# Designing a minibinder for a response regulator domain

The binder covers a largely hydrophobic patch of helix and loop, edged by charged side chains, on its target, a response regulatory domain-containing protein.

Target sequence: MSTILIVDDEYLIAEILSFALEDEGYLTVTAGSGSRALTILDRERPHLIITDYMMPGMNGIEFAEAARSNKQFETVPIILMSGAQAHLGVSRPDLFAAVYEKPFDIGLMVQNVKRLLGGL

Starting binder, 68 residues: NLIAIAEVRSFSEFLARLRELIDRGELTREEFLQLGYEFIVRKPDIVADEANREDARRVLRRLGERVQ

Predicted starting complex, target first:
């Protein structure tokens, strides 16, 4: 059973994504900020992370960099969700397995999650 | 249709109207989630109203916690 961490300060979006992923049999955990997400990584040990870019305090790129500094999570796939700044994530294939410009098709993202986790 | 639904003035009212379509078999759960997501992204000022957010969360949780 795979656990997916969703990092987004808009909790309504996090809940929608959680429901979509749970419908496919995944466990989900949500965090409202990058710093909160970092504090729960060791406990929750997610197999895949989905993060928003624009978050107060720590953006999604900064969060991904901090997560990668922990060797336990250096190979965990990270998906970035971004509005106008999607190009910043696309330029970082070392951090992000996929980048989605909002609004995106949730069903297509879920299929990509299945692909990324099926390869693990 | 999706355009007529998008004319509503609050996110909680939007979700409640989508829930009615689900109850009538006229909308799938996947479509409901996609439409709710798109509303939040496209209408952030409407979603920011605190009262609407709590009602919307309640509607989402009832749908998401549905027993199979």
């Amino acid at each position: 059973m795979s656990t997916i961490l969703i990092v987004d300060d808009e909790y309504l979006i996090a809940e929608i994504l959680s429901f979509a992923l749970e419908d496919e049999g995944y466990l989900t955990v949500t965090a409202g900020s990058g710093s909160r997400a970092l504090t729960i990584l060791d406990r929750e040990r997610p197999h895949l992370i989905i993060t928003d870019y624009m978050m107060p305090g720590m953006n999604g790129i900064e969060f991904a960099e901090a997560a990668r500094s922990n060797k336990q999570f250096e190979t965990v796939p990270i998906i970035l969700m971004s509005g106008a700044q999607a190009h910043l994530g696309v330029s970082r294939p070392d951090l992000f397995a996929a980048v989605y410009e909002k609004p995106f098709d949730i069903g297509l993202m879920v299929q990509n999650v299945k692909r990324l986790l099926g390869g693990l | 249709n999706l355009i007529a639904i998008a004319e509503v003035r609050s996110f909680s009212e939007f979700l409640a109207r989508l829930r009615e379509l689900i109850d009538r078999g006229e909308l799938t759960r996947e479509e409901f989630l996609q439409l709710g997501y798109e509303f939040i992204v496209r209408k952030p000022d409407i979603v920011a109203d605190e009262a609407n957010r709590e009602d919307a969360r309640r509607v989402l949780r009832r749908l998401g916690e549905r027993v199979q």

The patch runs from target E10 to D23 and from K102 to G107, and the binder meets it mainly with helices 2 and 4. Every structure and outcome here is computed, and none is measured. Mutations are always in the binder, and each mutant is compared with its parent, the best design so far.

## Y37R/I40M

On helix 2, Y37 lies against target I13, I16, P103, F104 and I106 and hydrogen-bonds to the F104 backbone. Binder I40 touches target E10, L12 and I13. What happens with arginine and methionine here?

Prediction: The mutant scores far below the parent, and no reliable binding pose emerges. Burying a charge among hydrophobic residues is a likely cause, though methionine may contribute.

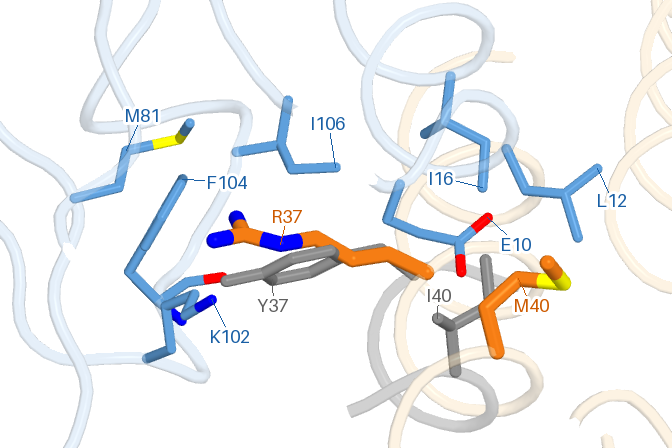
Y37R/I40M overlaid on the parent's pose near target L12, I16 and F104, with old side chains gray, new ones orange and target residues blue. Here and below, any dashes link polar atoms that lie close in one sampled model; the discussion ignores those that don't recur across predictions.

## E38F/L60V

E38 on helix 2 grazes target P103, and L60 on helix 4 rests on target I16. How do an aromatic ring and a shorter branch fare?

Prediction: Predicted binding is reduced. Yet F38 settles against target P103, and V60 touches target I16 and F19, so the contacts do not explain the loss.

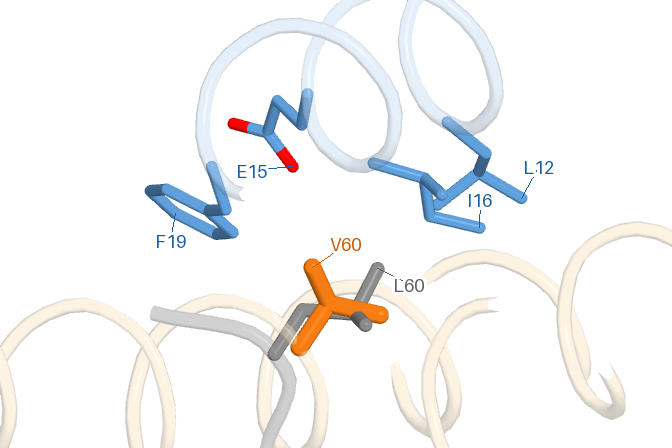
L60V beside target I16 and F19.

## Q34N/R53P

Q34 on helix 2 hydrogen-bonds to the target backbone at F104 and I106. R53 on helix 4 forms a salt bridge with target E10 and touches Y11 and L12. What do asparagine and proline change?

Prediction: The modelled interface deteriorates. N34 keeps the bond to target I106, but binder positions 34 and 37 both lose theirs to target F104, and P53 makes no lasting contact. These combined polar losses may be responsible.

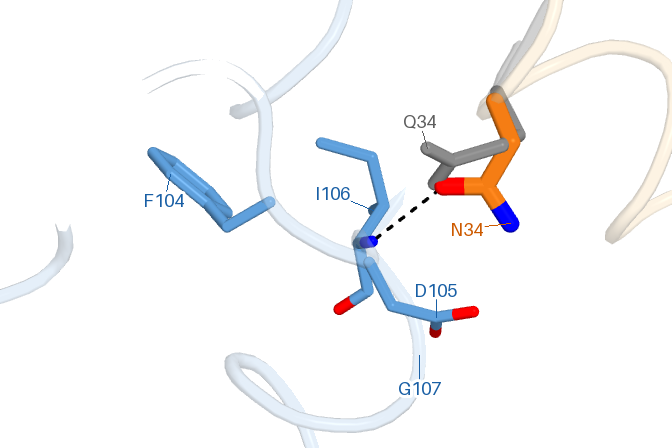
Q34N beside target F104, D105 and I106.

## Y37D/R57E

Y37 occupies the hydrophobic centre, while R57 on helix 4 touches target Y11 and pairs with E15. What if both become acidic?

Prediction: Predicted binding is far weaker, and the binder cannot be placed with confidence. Aspartate probably buries a charge, and glutamate may repel target E15.

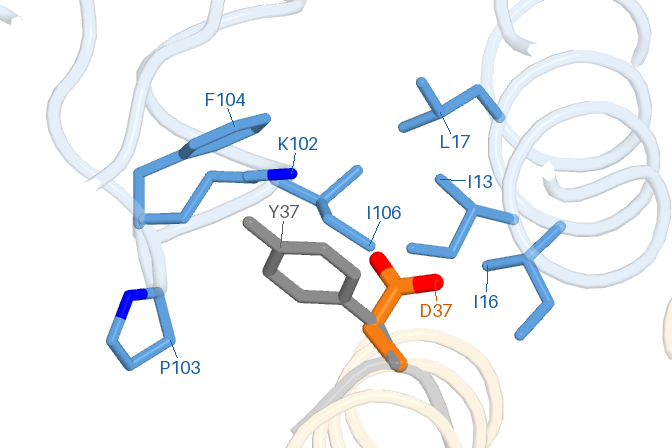
Y37D overlaid on the parent's pose near target I13, P103 and F104.

## F11V/G64P

F11 on helix 1 touches target L12, and G64 on helix 4 brushes target F19. How do valine and proline compare?

Prediction: Predicted binding is essentially unchanged, and the parent stays. V11 still reaches target L12, suggesting that this contact does not need a ring.

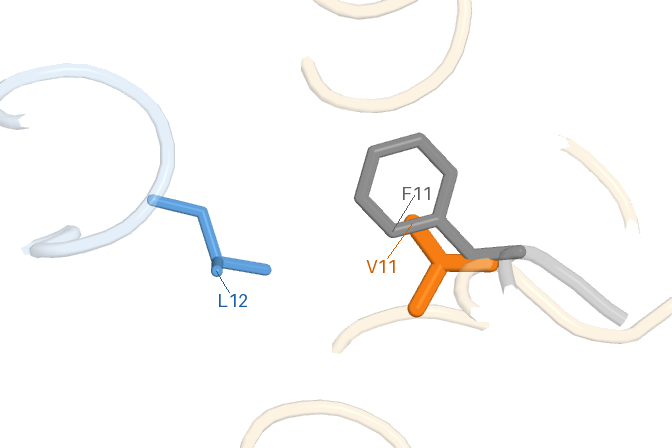
F11V beside target L12.

## Q34R/V41M

Q34 bonds to the target backbone, and V41, further along helix 2, meets target K102 and P103. What do longer side chains do?

Prediction: The pair is expected to reduce affinity. M41 adds target I13, but R34 finds no stable partner and binder Y37 loses target I16. The missing hydrogen bonds may outweigh the added packing.

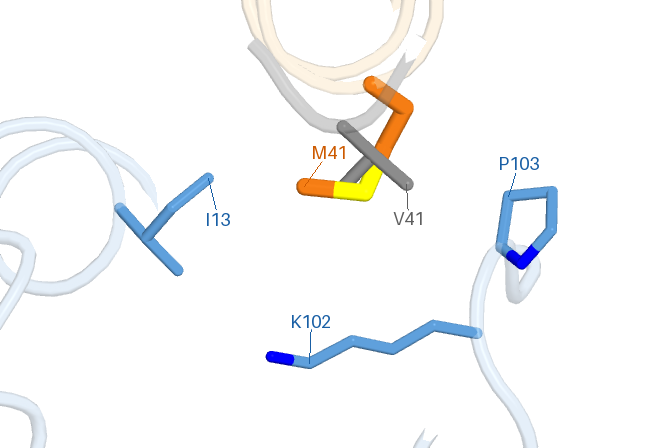
V41M beside target I13, K102 and P103.

## I40W/R57V

I40 sits against target E10, L12 and I13, and R57 pairs with target E15. What follows from tryptophan and valine?

Prediction: The modelled interface deteriorates sharply. W40 hydrogen-bonds to target E10, but V57 cannot form a salt bridge, and binder F11, V41 and L60 all lose contacts. Besides the lost charge pair, the bulky indole may prop the surfaces apart.

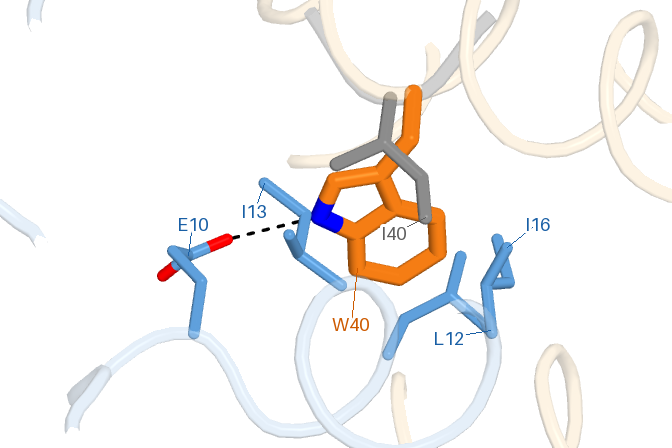
I40W beside target E10, L12 and I13.

## L33F/I40L

L33 on helix 2 covers target I16, F19 and A20, while I40 meets target E10, L12 and I13. Does exchanging them for other hydrophobic residues matter?

Prediction: This mutant scores below the parent. F33 keeps the same partners, L40 loses target E10, and binder R29 no longer leans on target D23. Shape probably matters as well as hydrophobicity.

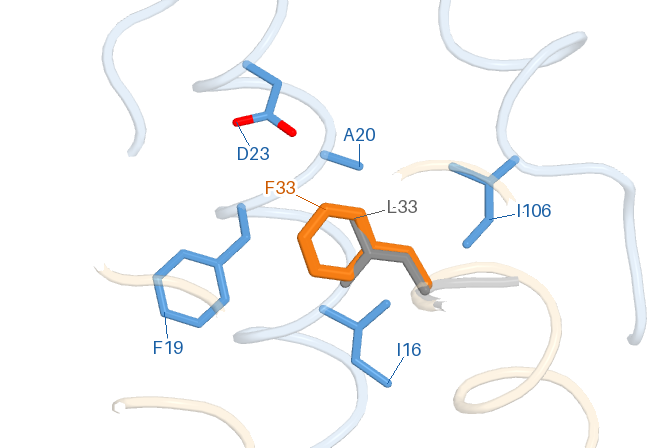
L33F beside target I16, F19 and A20.

## Y37F/R53H

Y37 hydrogen-bonds to target F104, and R53 pairs with target E10. What comes of removing the hydroxyl and substituting histidine for the arginine?

Prediction: Predicted binding is improved, and both mutations carry forward. F37 nestles among target I13, K102, P103, F104 and I106. H53 has no steady partner, and binder R57 switches its salt bridge from target E15 to E10. The central site may prefer a purely nonpolar ring, though neither mutation is tested alone.

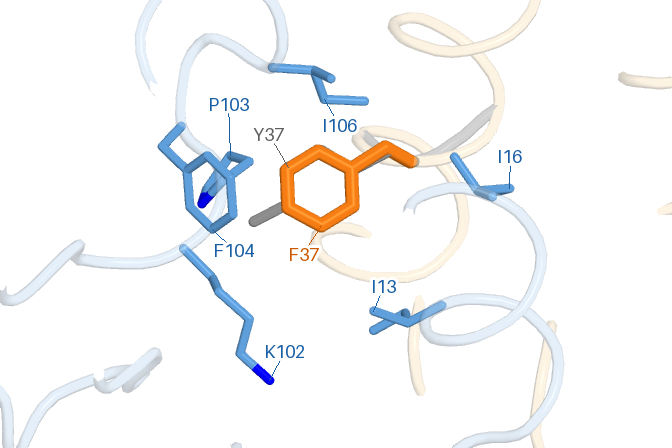
Y37F among target I13, P103, F104 and I106.

## L33Y/R61K

L33 covers target I16, F19 and A20. R61 on helix 4 now hydrogen-bonds to target Y11 and pairs with E15. How do tyrosine and lysine fare?

Prediction: Predicted binding is weaker. Y33 gains a hydrogen bond to target D23, but K61 only skims target F19, and binder E30 approaches the like-charged target E24. Losing the arginine's polar contacts may be the main cost.

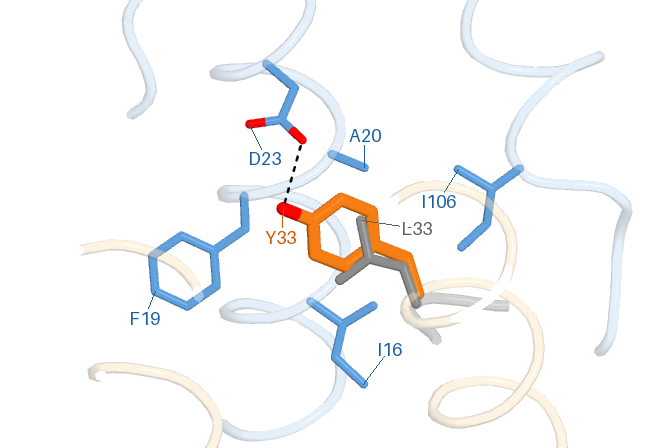
L33Y beside target F19, A20 and D23.

## E38D/I40A

In this parent, E38 rests on target P103, and I40 on target E10, L12 and I13. What happens when both shrink?

Prediction: The modelled interface improves, making this the new parent. D38 hardly reaches target P103, while A40 retains target L12 and I13. Binder F37, V41 and V47 gain target L17, I13 and L12, respectively. Alanine may let helix 2 sit closer, although D38 could share the credit.

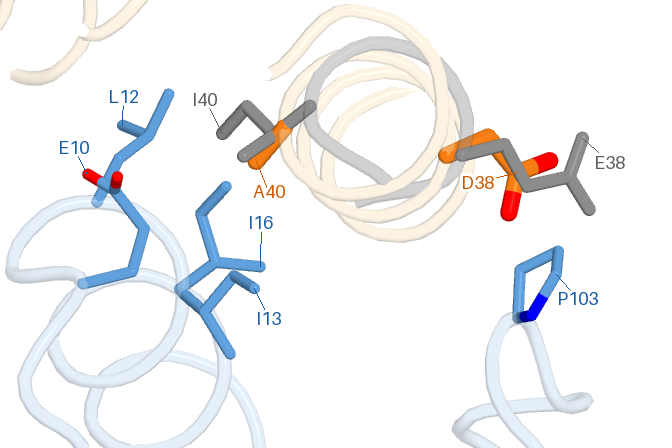
E38D/I40A near target L12, I13 and P103.

## L33Y/G36A

L33 covers target I16, F19 and A20, and G36, one turn along, just grazes target I16. What does enlarging both do?

Prediction: Predicted binding is greatly reduced. Y33 bonds to target D23 and A36 meets target I16, but binder A40 loses target L12 and binder V41 loses target I13. The added methyl may wedge the helix outward.

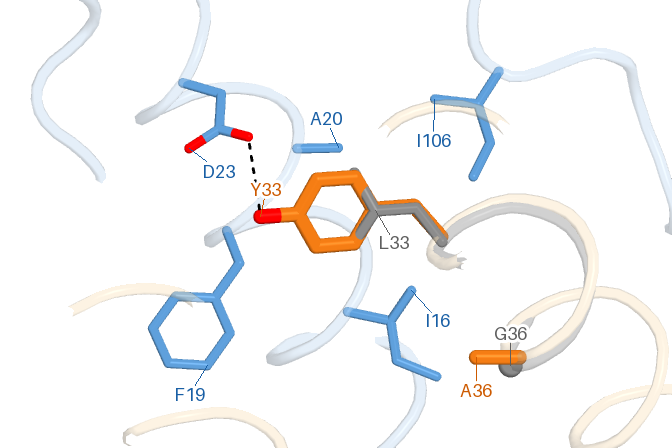
L33Y/G36A near target I16, F19 and D23.

## L33Y/A40L

L33 lies on target I16, F19 and A20, and A40 on target L12 and I13. How does tyrosine combine with leucine?

Prediction: The mutant scores far below the parent. Y33 again bonds to target D23 and L40 keeps alanine's partners, but binder V41 and V47 lose target I13 and L12, respectively. This fits the idea that a small residue at 40 lets others approach.

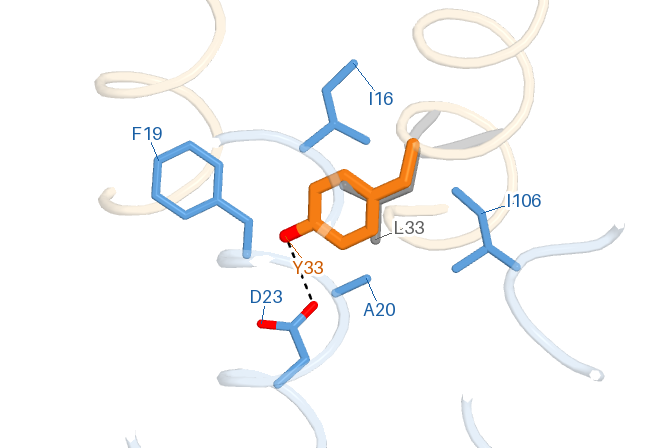
L33Y beside target I16, A20 and D23.

## L33Y/H53P

L33 touches target I16, F19 and A20, whereas H53 has no lasting contact. What about tyrosine with proline?

Prediction: Predicted binding is about the same, so the parent is retained. Y33 trades target I16 for D23, and P53 meets target Y11. Either tyrosine is roughly neutral here or proline offsets its cost.

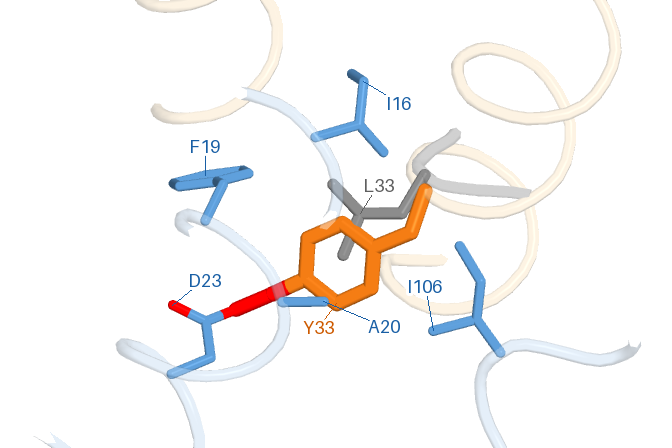
L33Y near target I16, F19 and D23.

## L33Y/Q34N

L33 covers target I16, F19 and A20, and Q34 bonds to the backbone of target F104 and I106. What if these neighbours change together?

Prediction: The pair is expected to reduce affinity greatly. Y33 bonds to target D23, and N34 keeps only the bond to target I106. Binder F37 loses target L17, and binder E30 nears the acidic target D105. The adjacent changes may together unseat helix 2.

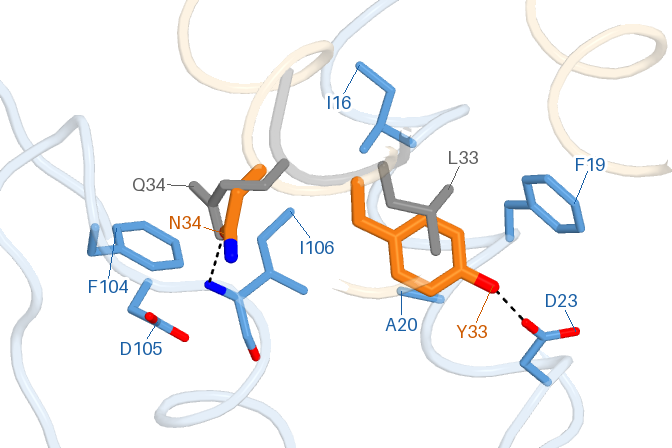
L33Y/Q34N near target D23, D105 and I106.

## Q34N/H53P

Q34 holds the target backbone at F104 and I106, and H53 lacks a steady partner. How do asparagine and proline fare in this parent?

Prediction: Predicted binding is stronger, and both mutations are kept. N34 bonds to and lies against target I106. P53 meets target Y11, binder V47 on helix 3 adds a backbone hydrogen bond to that tyrosine, and binder F39 reaches target L12. The same two residues score below the parent when placed in the starting design, so their value probably depends on the intervening mutations. Here, for instance, proline displaces no salt bridge.

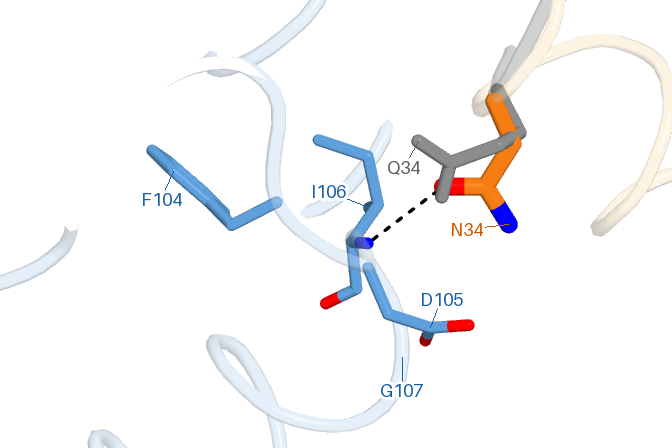
Q34N near target F104, D105 and I106.

## The resulting design

The best design is Q34N/Y37F/E38D/I40A/R53P. It scores far above the start, and its interface is modelled with confidence.

Final sequence: NLIAIAEVRSFSEFLARLRELIDRGELTREEFLNLGFDFAVRKPDIVADEANPEDARRVLRRLGERVQ

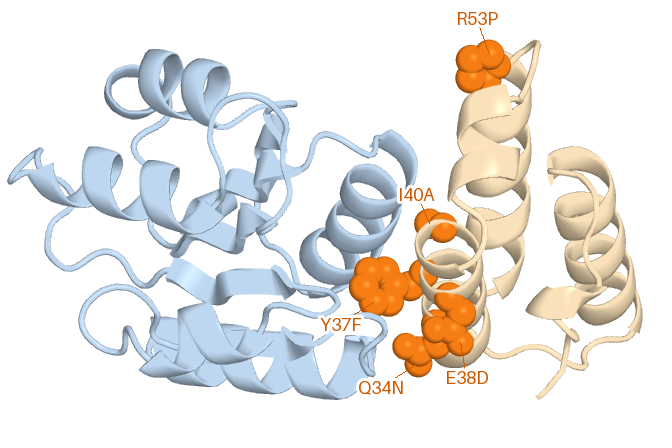
The final complex, with the target pale blue, the binder pale orange and side chains that differ from the start as orange spheres.

## What this target wants from a binder

The predictions favor a closely fitting, nonpolar face on helix 2. Phenylalanine at 37 fills the site lined by target I13, L17, P103, F104 and I106. Around it, they favor leucine at 33 over target F19 and A20, glycine at 36, alanine at 40 over target L12 and I13, and valine at 41 against target P103.

At the rim, the favored design has an amide at 34 for the target I106 backbone, arginine at 29 for target D23, and arginines at 57 and 61 for target E15. Asparagine at 34 and proline at 53 are favored as a pair, and only in the later background.

The predictions argue against charge at 37, bulk at 36 or 40, and replacing the arginines that face target E15, while aromatic rings at 33 bring no evident gain. Because every mutation is tested with a partner, these single-position preferences remain inferences.